Q: The target is a DNA starvation/stationary phase protection protein from Micromonosporaceae, with this sequence: MATINSVLEPDARDVTAAALQQTLVDLIDLGLVAKQAHWTVTGPRFRSLHQQLDEVVDTARVHADTIAERCAAIGVAPNGLAATVAHLSRVPQPPSGWENDDDVVSFFTDAYARVIAGLRERVTEVGYTDPVSQDLLIAVTADLEKQYWMFQAERR

The starting design is a 65-residue minibinder: PSEAEKKRLHRLKVLNIYLGQLQRELGGVEEQKKILNDELPDQMIAETQAKIASTRRKIAAVEAQ

Computed backbone of the complex, before any changes:
């Protein structure tokens, strides 16, 4: 059976891979909930939110690919399968159906706060084991904090 | 502290970080299992529990050094 050798010692690899894996599933799910809201948002801010939510999807997808590939590069197969995302994701789930614009802004403001809190915890943890992976998590965190500010600015 | 003791303490730190990650993962999967009302994650739960047990044994072994 072919394996990918890791540049990290086993204990450091375990910590680093766990952080990357959780980040991956959260980014995949963030993209899913953003695309869902992109389809179902209603109200006076429809046009701006419709476009803004696709920017969330694009950001989440780019970072998910980077994070998954880093996990593979340190010798751990990433798992982005639907069942894994459903059971590991810490992203809040929106209600089904049509969503008014105020509810969408409030939902994503709260979802971003939760995802960012987890990311910052993992940035600290990975700093003890792999600064190269930490740098990637910092980049994800910075991009999401920028979007968090944008959702907060829309919240009324 | 000696270089050997610094290395030992660092390894304990890393193992305890991993234990915390696993405990949070287990709690999250168990909560999602209740919400989704399915049995799909039973293998994930068992695997995570086995990793917790293994990590606790590693911690105990390092502490005994």

Where does it sit?

A: It lies across a mostly helical surface. Its first helix meets target D11, V15, E125 and Y128, while the region around its connecting loop meets target H87. All structures and binding outcomes here are computed, not measured. Residues belong to the binder unless marked as the target's.

Q: What does E30->K + Q32->A do?

A: Predicted binding is stronger, and this variant becomes the incumbent, the design to beat. A32 gives up glutamine's hydrogen bond to the backbone of target A86 but still rests against target H87. Position 30, also in the first helix, makes no lasting contact before or after. The contacts don't explain the gain.

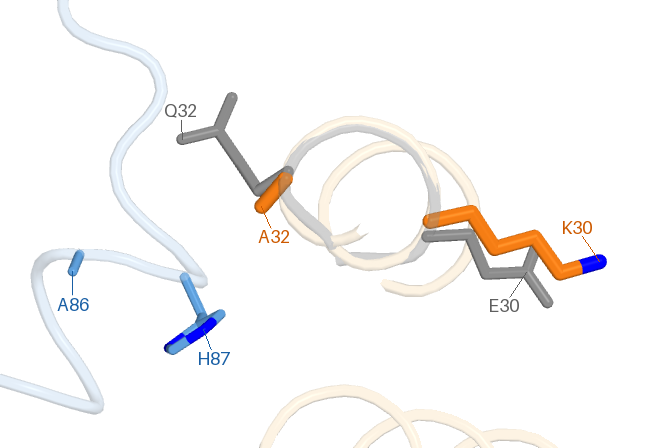
Q32->A and E30->K near target A86 and H87, with old side chains gray, new ones orange and target residues blue. Throughout, dashed lines are the polar contacts of just the one model drawn; the text follows the consensus of the predictions, so the two can differ.

Q: And L36->V + L40->V?

A: The pair is predicted to boost binding and is carried forward. These positions flank the loop. Both valines keep contact with target H87, though position 36 no longer reaches target A86. A shorter side chain may fit better beside the histidine, but neither edit can be credited alone.

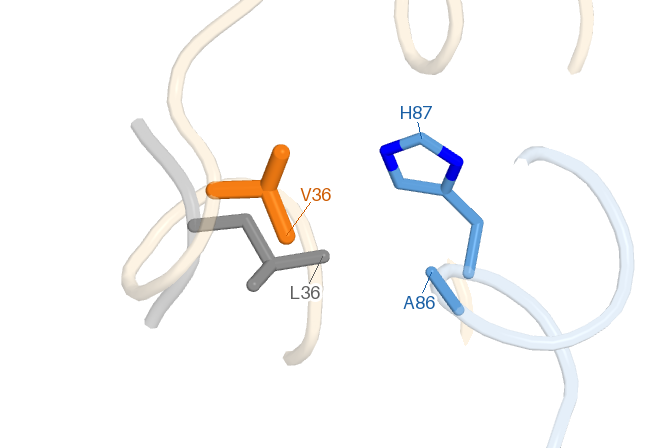
L36->V beside target A86 and H87.

Q: How does H10->L + Y18->W fare?

A: It comes out behind in the prediction. L10 loses histidine's hydrogen bond to the backbone of target Y128. W18 keeps target D14 and V15 and adds target A18, but nearby Q21 loses its hydrogen bond to target E125. The larger ring may disturb its neighbour, though either edit could be responsible.

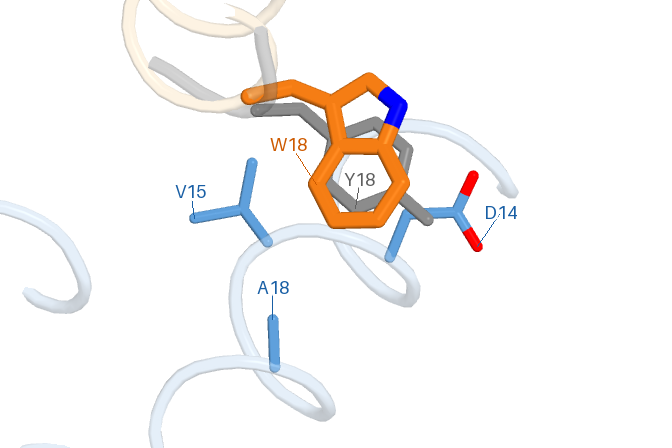
Y18->W with target D14, V15 and A18.

Q: What about V14->I?

A: Predicted binding is about the same, so V14 stays. Isoleucine retains the contacts with target D11 and T129 and also reaches target Y128. This first-helix position seems to have room for an extra carbon without profiting from it.

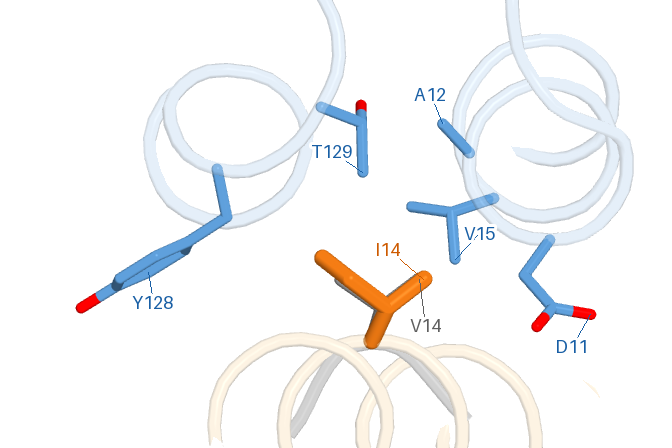
V14->I among target D11, Y128 and T129.

Q: What happens with H10->Q + K13->R?

A: The prediction is level, and the incumbent stands. R13 leans on target Y128 as lysine does, plausibly because both offer a long carbon stem to the ring. Q10 drops the hydrogen bond to that tyrosine's backbone, suggesting the bond is dispensable.

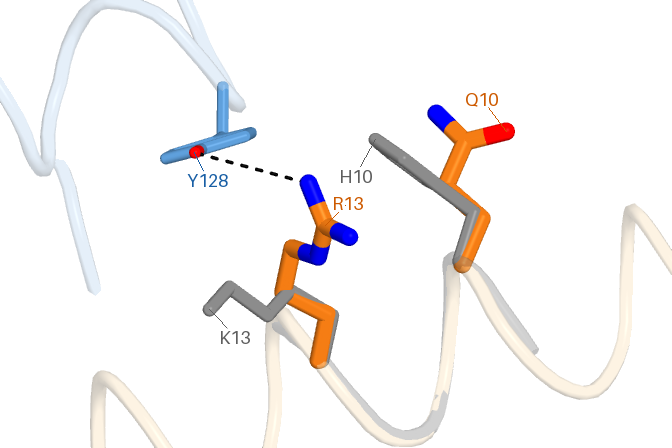
K13->R and H10->Q near target Y128.

Q: And L15->M + K58->E?

A: Predicted binding is much weaker, and the binder cannot be placed reliably. In the incumbent, L15 touches target D11, and K58 forms a salt bridge to it from the second helix. Glutamate would turn that attraction into repulsion, a likely cause, although methionine may contribute.

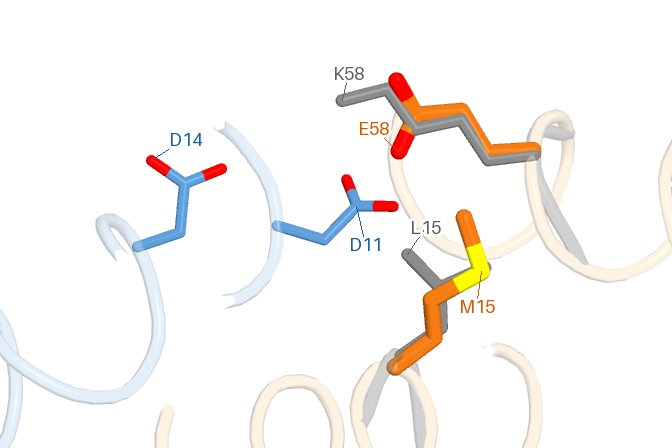
K58->E and L15->M near target D11 and D14, with the variant overlaid on the earlier design's pose.

Q: What does Y18->V do?

A: It is predicted to diminish binding sharply. Tyrosine lies against target D14 and V15, whereas valine only grazes the latter. V14 loses target T129, L15 loses target D11, and H10 loses its hydrogen bond. New contacts from I35 to target Q93 and M44 to target L88 don't compensate. The ring apparently helps seat the first helix.

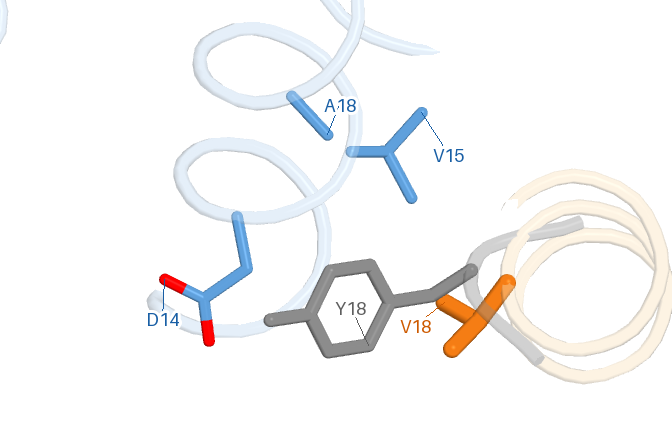
Y18->V facing target D14, V15 and A18.

Q: How about I17->Y?

A: This variant falls far behind in the prediction. I17 nestles among target V15, E125 and Y128, but with tyrosine no trustworthy bound arrangement emerges. The space is probably too tight for a rigid aromatic ring.

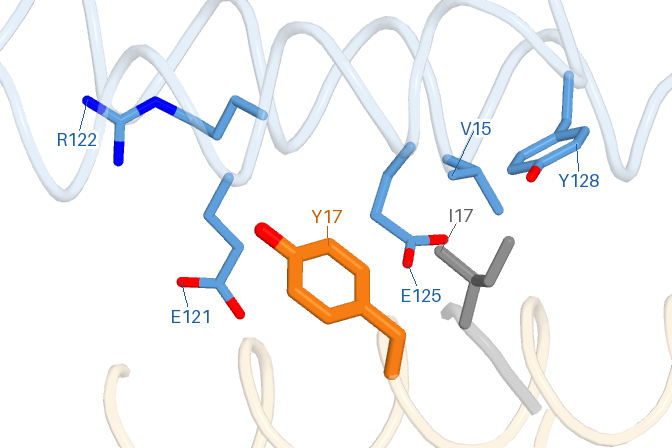
I17->Y among target V15, E125 and Y128.

Q: What comes of H10->L + V14->L + D38->K?

A: Predicted binding is far weaker. L10 loses the hydrogen bond to target Y128, and K38, in the loop, loses the one to target H87. L14 adds contact with target A12, as Y18 does with target A18, but K58's salt bridge to target D11 disappears. Lost polar pairings may outweigh the added packing, though no single edit can be blamed.

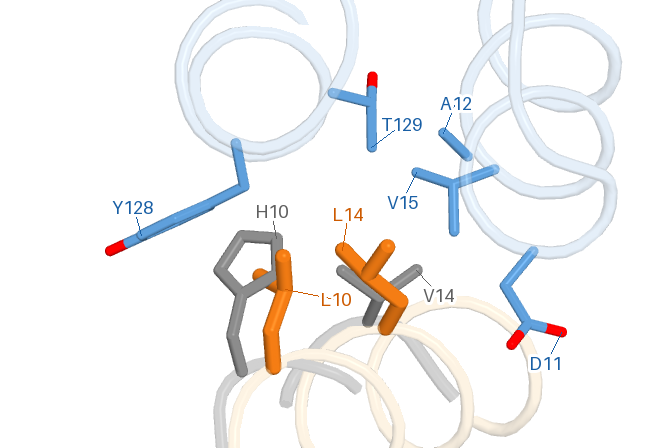
V14->L and H10->L near target D11, A12, Y128 and T129.

Q: And I17->M?

A: It is predicted to diminish binding. Methionine still meets target E125 and Y128 but leaves target V15, and H10's hydrogen bond goes too. Isoleucine's branched shape seems to fill this spot better than a flexible, unbranched chain, even though both are hydrophobic.

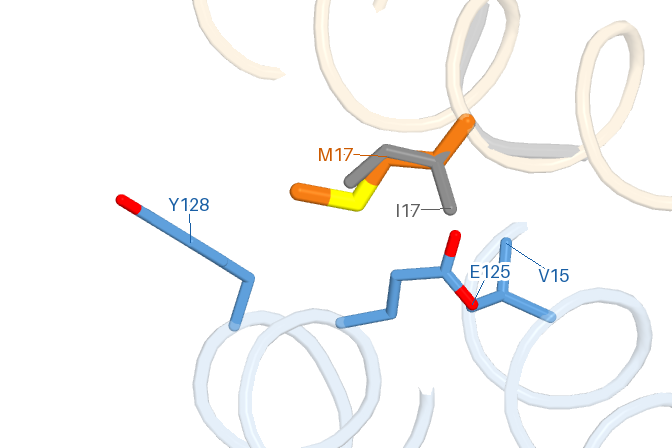
I17->M with target V15, E125 and Y128.

Q: What about I17->K + P41->F?

A: It comes out far behind in the prediction, with no dependable placement on the target. Lysine could in principle pair with target E125, but it puts a charge where I17 covers nonpolar target V15. That is a plausible cause, though phenylalanine also adds bulk where P41, in the second helix, meets target H87.

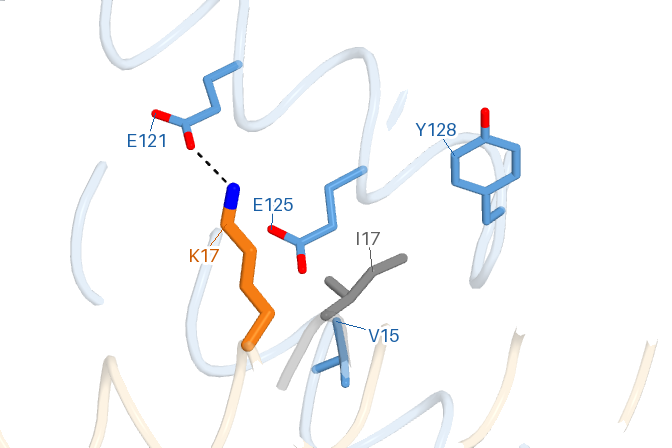
I17->K near target V15, E121, E125 and Y128.

Q: How does D38->T + V40->L do?

A: Predicted binding is weaker. Threonine only brushes target H87, losing aspartate's hydrogen bond. The restored L40 touches target A83 as well as that histidine, and M44 gains target L88. The loop's hydrogen bond may be worth more than this packing, or leucine may suit position 40 less well.

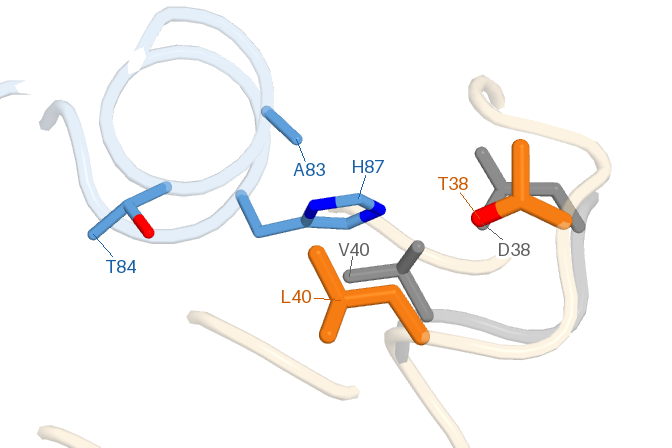
V40->L and D38->T beside target A83, T84 and H87.

Q: What does K13->R do alone?

A: It leaves predicted binding essentially unchanged, so K13 stays. Either side chain rests on target Y128. H10's hydrogen bond vanishes without evident cost, again suggesting that it matters little.

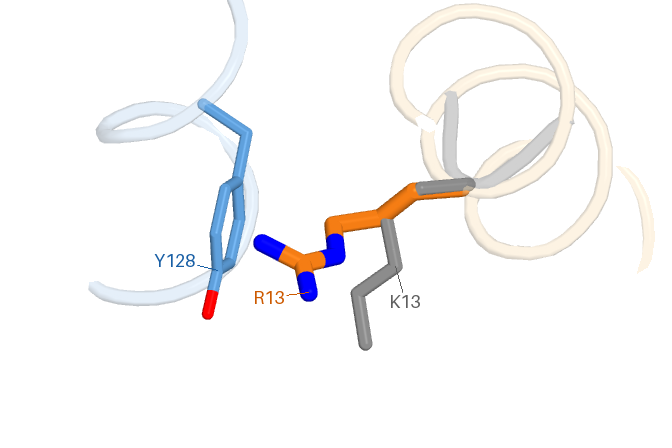
K13->R against target Y128.

Q: And R11->Y + Q21->F?

A: These edits are predicted to diminish binding greatly. Y11 touches and hydrogen-bonds to target D11 but cannot form arginine's salt bridge. F21 spreads onto target A19 and R122, giving up glutamine's hydrogen bonds to target E125 and the backbone of target V15. R24 also loses its salt bridge to target E121, and V36 leaves target H87. Broader packing seems a poor substitute for these polar links.

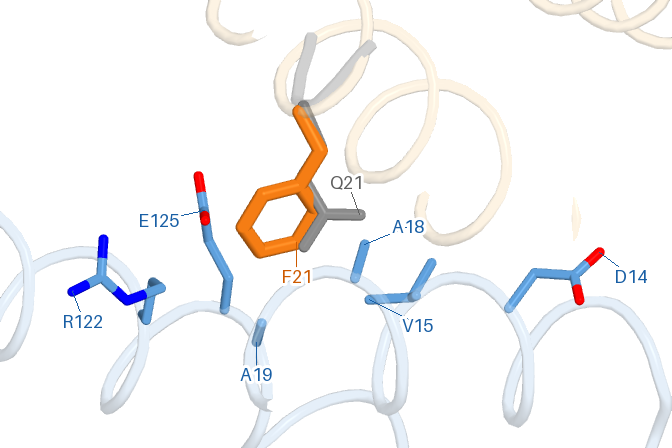
Q21->F among target V15, A18, A19, R122 and E125.

Q: What happens with V14->N + P41->H?

A: Predicted binding is much weaker. N14 keeps target D11 but loses target T129, while K58's salt bridge and H10's hydrogen bond both disappear. H41 meets target H87, as proline does. The losses cluster around position 14, hinting that a polar side chain fits poorly there, though the edits aren't separated.

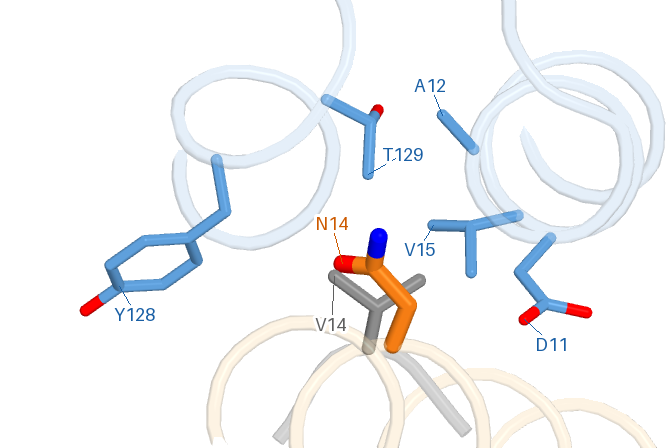
V14->N near target D11, Y128 and T129.

Q: How about Y18->L + Q21->N + V40->I?

A: The prediction puts it far behind. L18 keeps target V15 but trades target D14 for target D11. N21, a carbon shorter than glutamine, loses its hydrogen bonds, probably for lack of reach. R24's salt bridges to target E121 and E125 break, and both I40 and A32 come away from target H87. The damage is too widespread to pin on one edit.

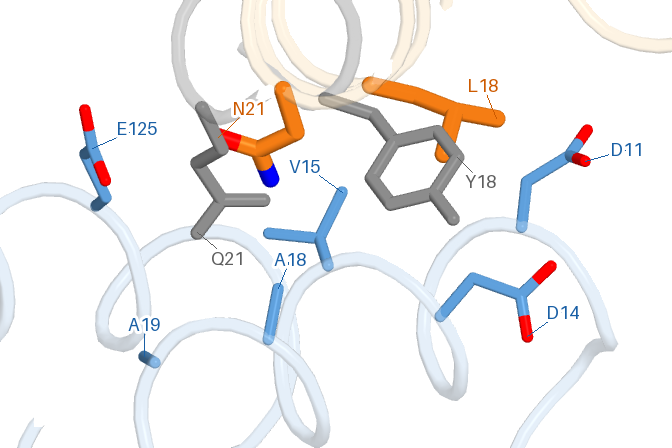
Q21->N and Y18->L with target D11, D14, V15, A18 and E125.

Q: And Y18->F?

A: It roughly ties in the prediction, and Y18 stays. Phenylalanine covers target D14 and V15 just as tyrosine does, so the ring appears to matter more than the hydroxyl.

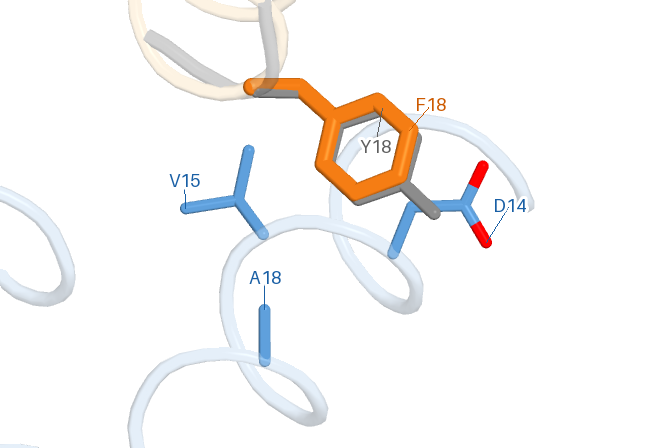
Y18->F beside target D14, V15 and A18.

Q: What does P1->M + E25->I + V36->L do?

A: Predicted binding is stronger, making this the new incumbent. The restored L36 regains target A86 while keeping target H87, although M44 loses that histidine. Where E25 rests on target L88, I25 only skims target L88 and R90. Position 1 has no persistent contact either way. Leucine's reach may help, but its effect isn't isolated, and the earlier variant that shortens it also improves.

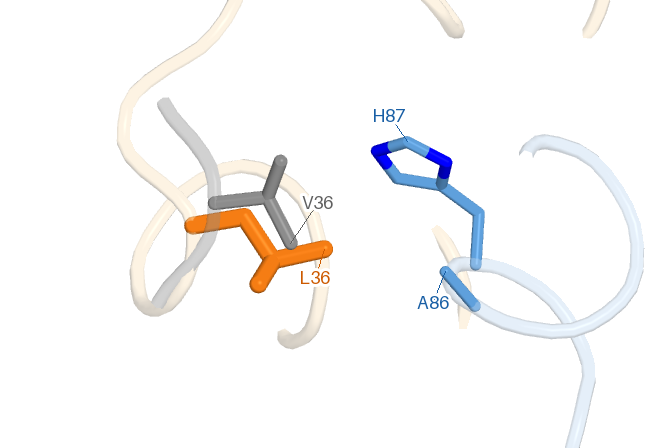
V36->L next to target A86 and H87.

Q: What about P41->S?

A: It comes out ahead in the prediction and is kept. Serine has little of proline's contact with target H87, but M44 returns to that histidine. Removing the rigid proline may let the start of the second helix settle more favorably.

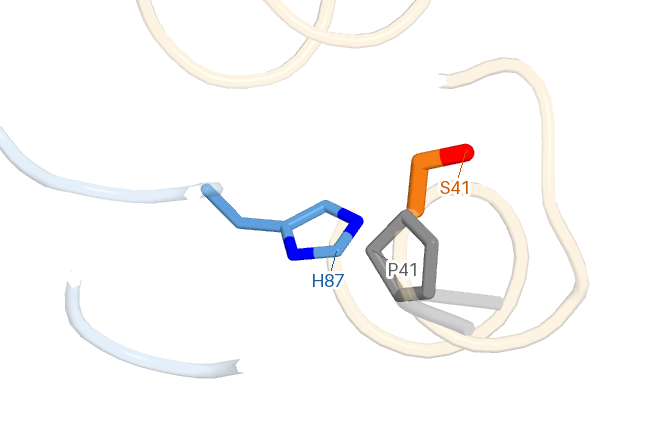
P41->S near target H87.

Q: Which design is best overall?

A: The incumbent, carrying P1->M + E25->I + E30->K + Q32->A + L40->V + P41->S, comes out far ahead of the start in the prediction, with a confidently modelled interface. Its sequence is: MSEAEKKRLHRLKVLNIYLGQLQRILGGVKEAKKILNDEVSDQMIAETQAKIASTRRKIAAVEAQ

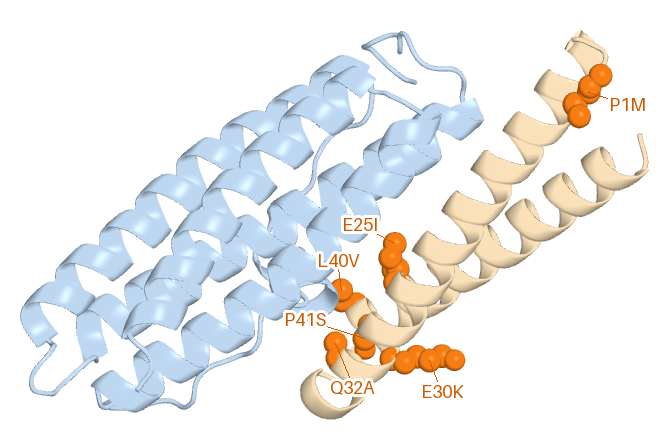
The whole final complex, with the target pale blue, the binder pale orange and side chains that differ from the start as orange spheres.

Q: What does this target want from a binder?

A: The predictions favor a closely fitted first helix: valine or isoleucine at 14 against target T129, isoleucine at 17 between target V15 and Y128, and tyrosine or phenylalanine at 18 over target D14 and V15. Around these they favor polar partners for the target's acids, with R11 and K58 at target D11, Q21 at target E125, and R24 at target E121 and E125.

Every predicted gain includes an edit near target H87. The favored arrangement surrounds it with nonpolar A32, L36, V40 and M44, keeps the D38 hydrogen bond, and has serine at 41.

The predictions argue against tyrosine or methionine at 17 and valine at 18. Less certainly, since those edits come in groups, they also disfavor a charge at 17, a polar residue at 14, an acid facing target D11, and giving up the hydrogen bonds of Q21 or D38 for extra packing.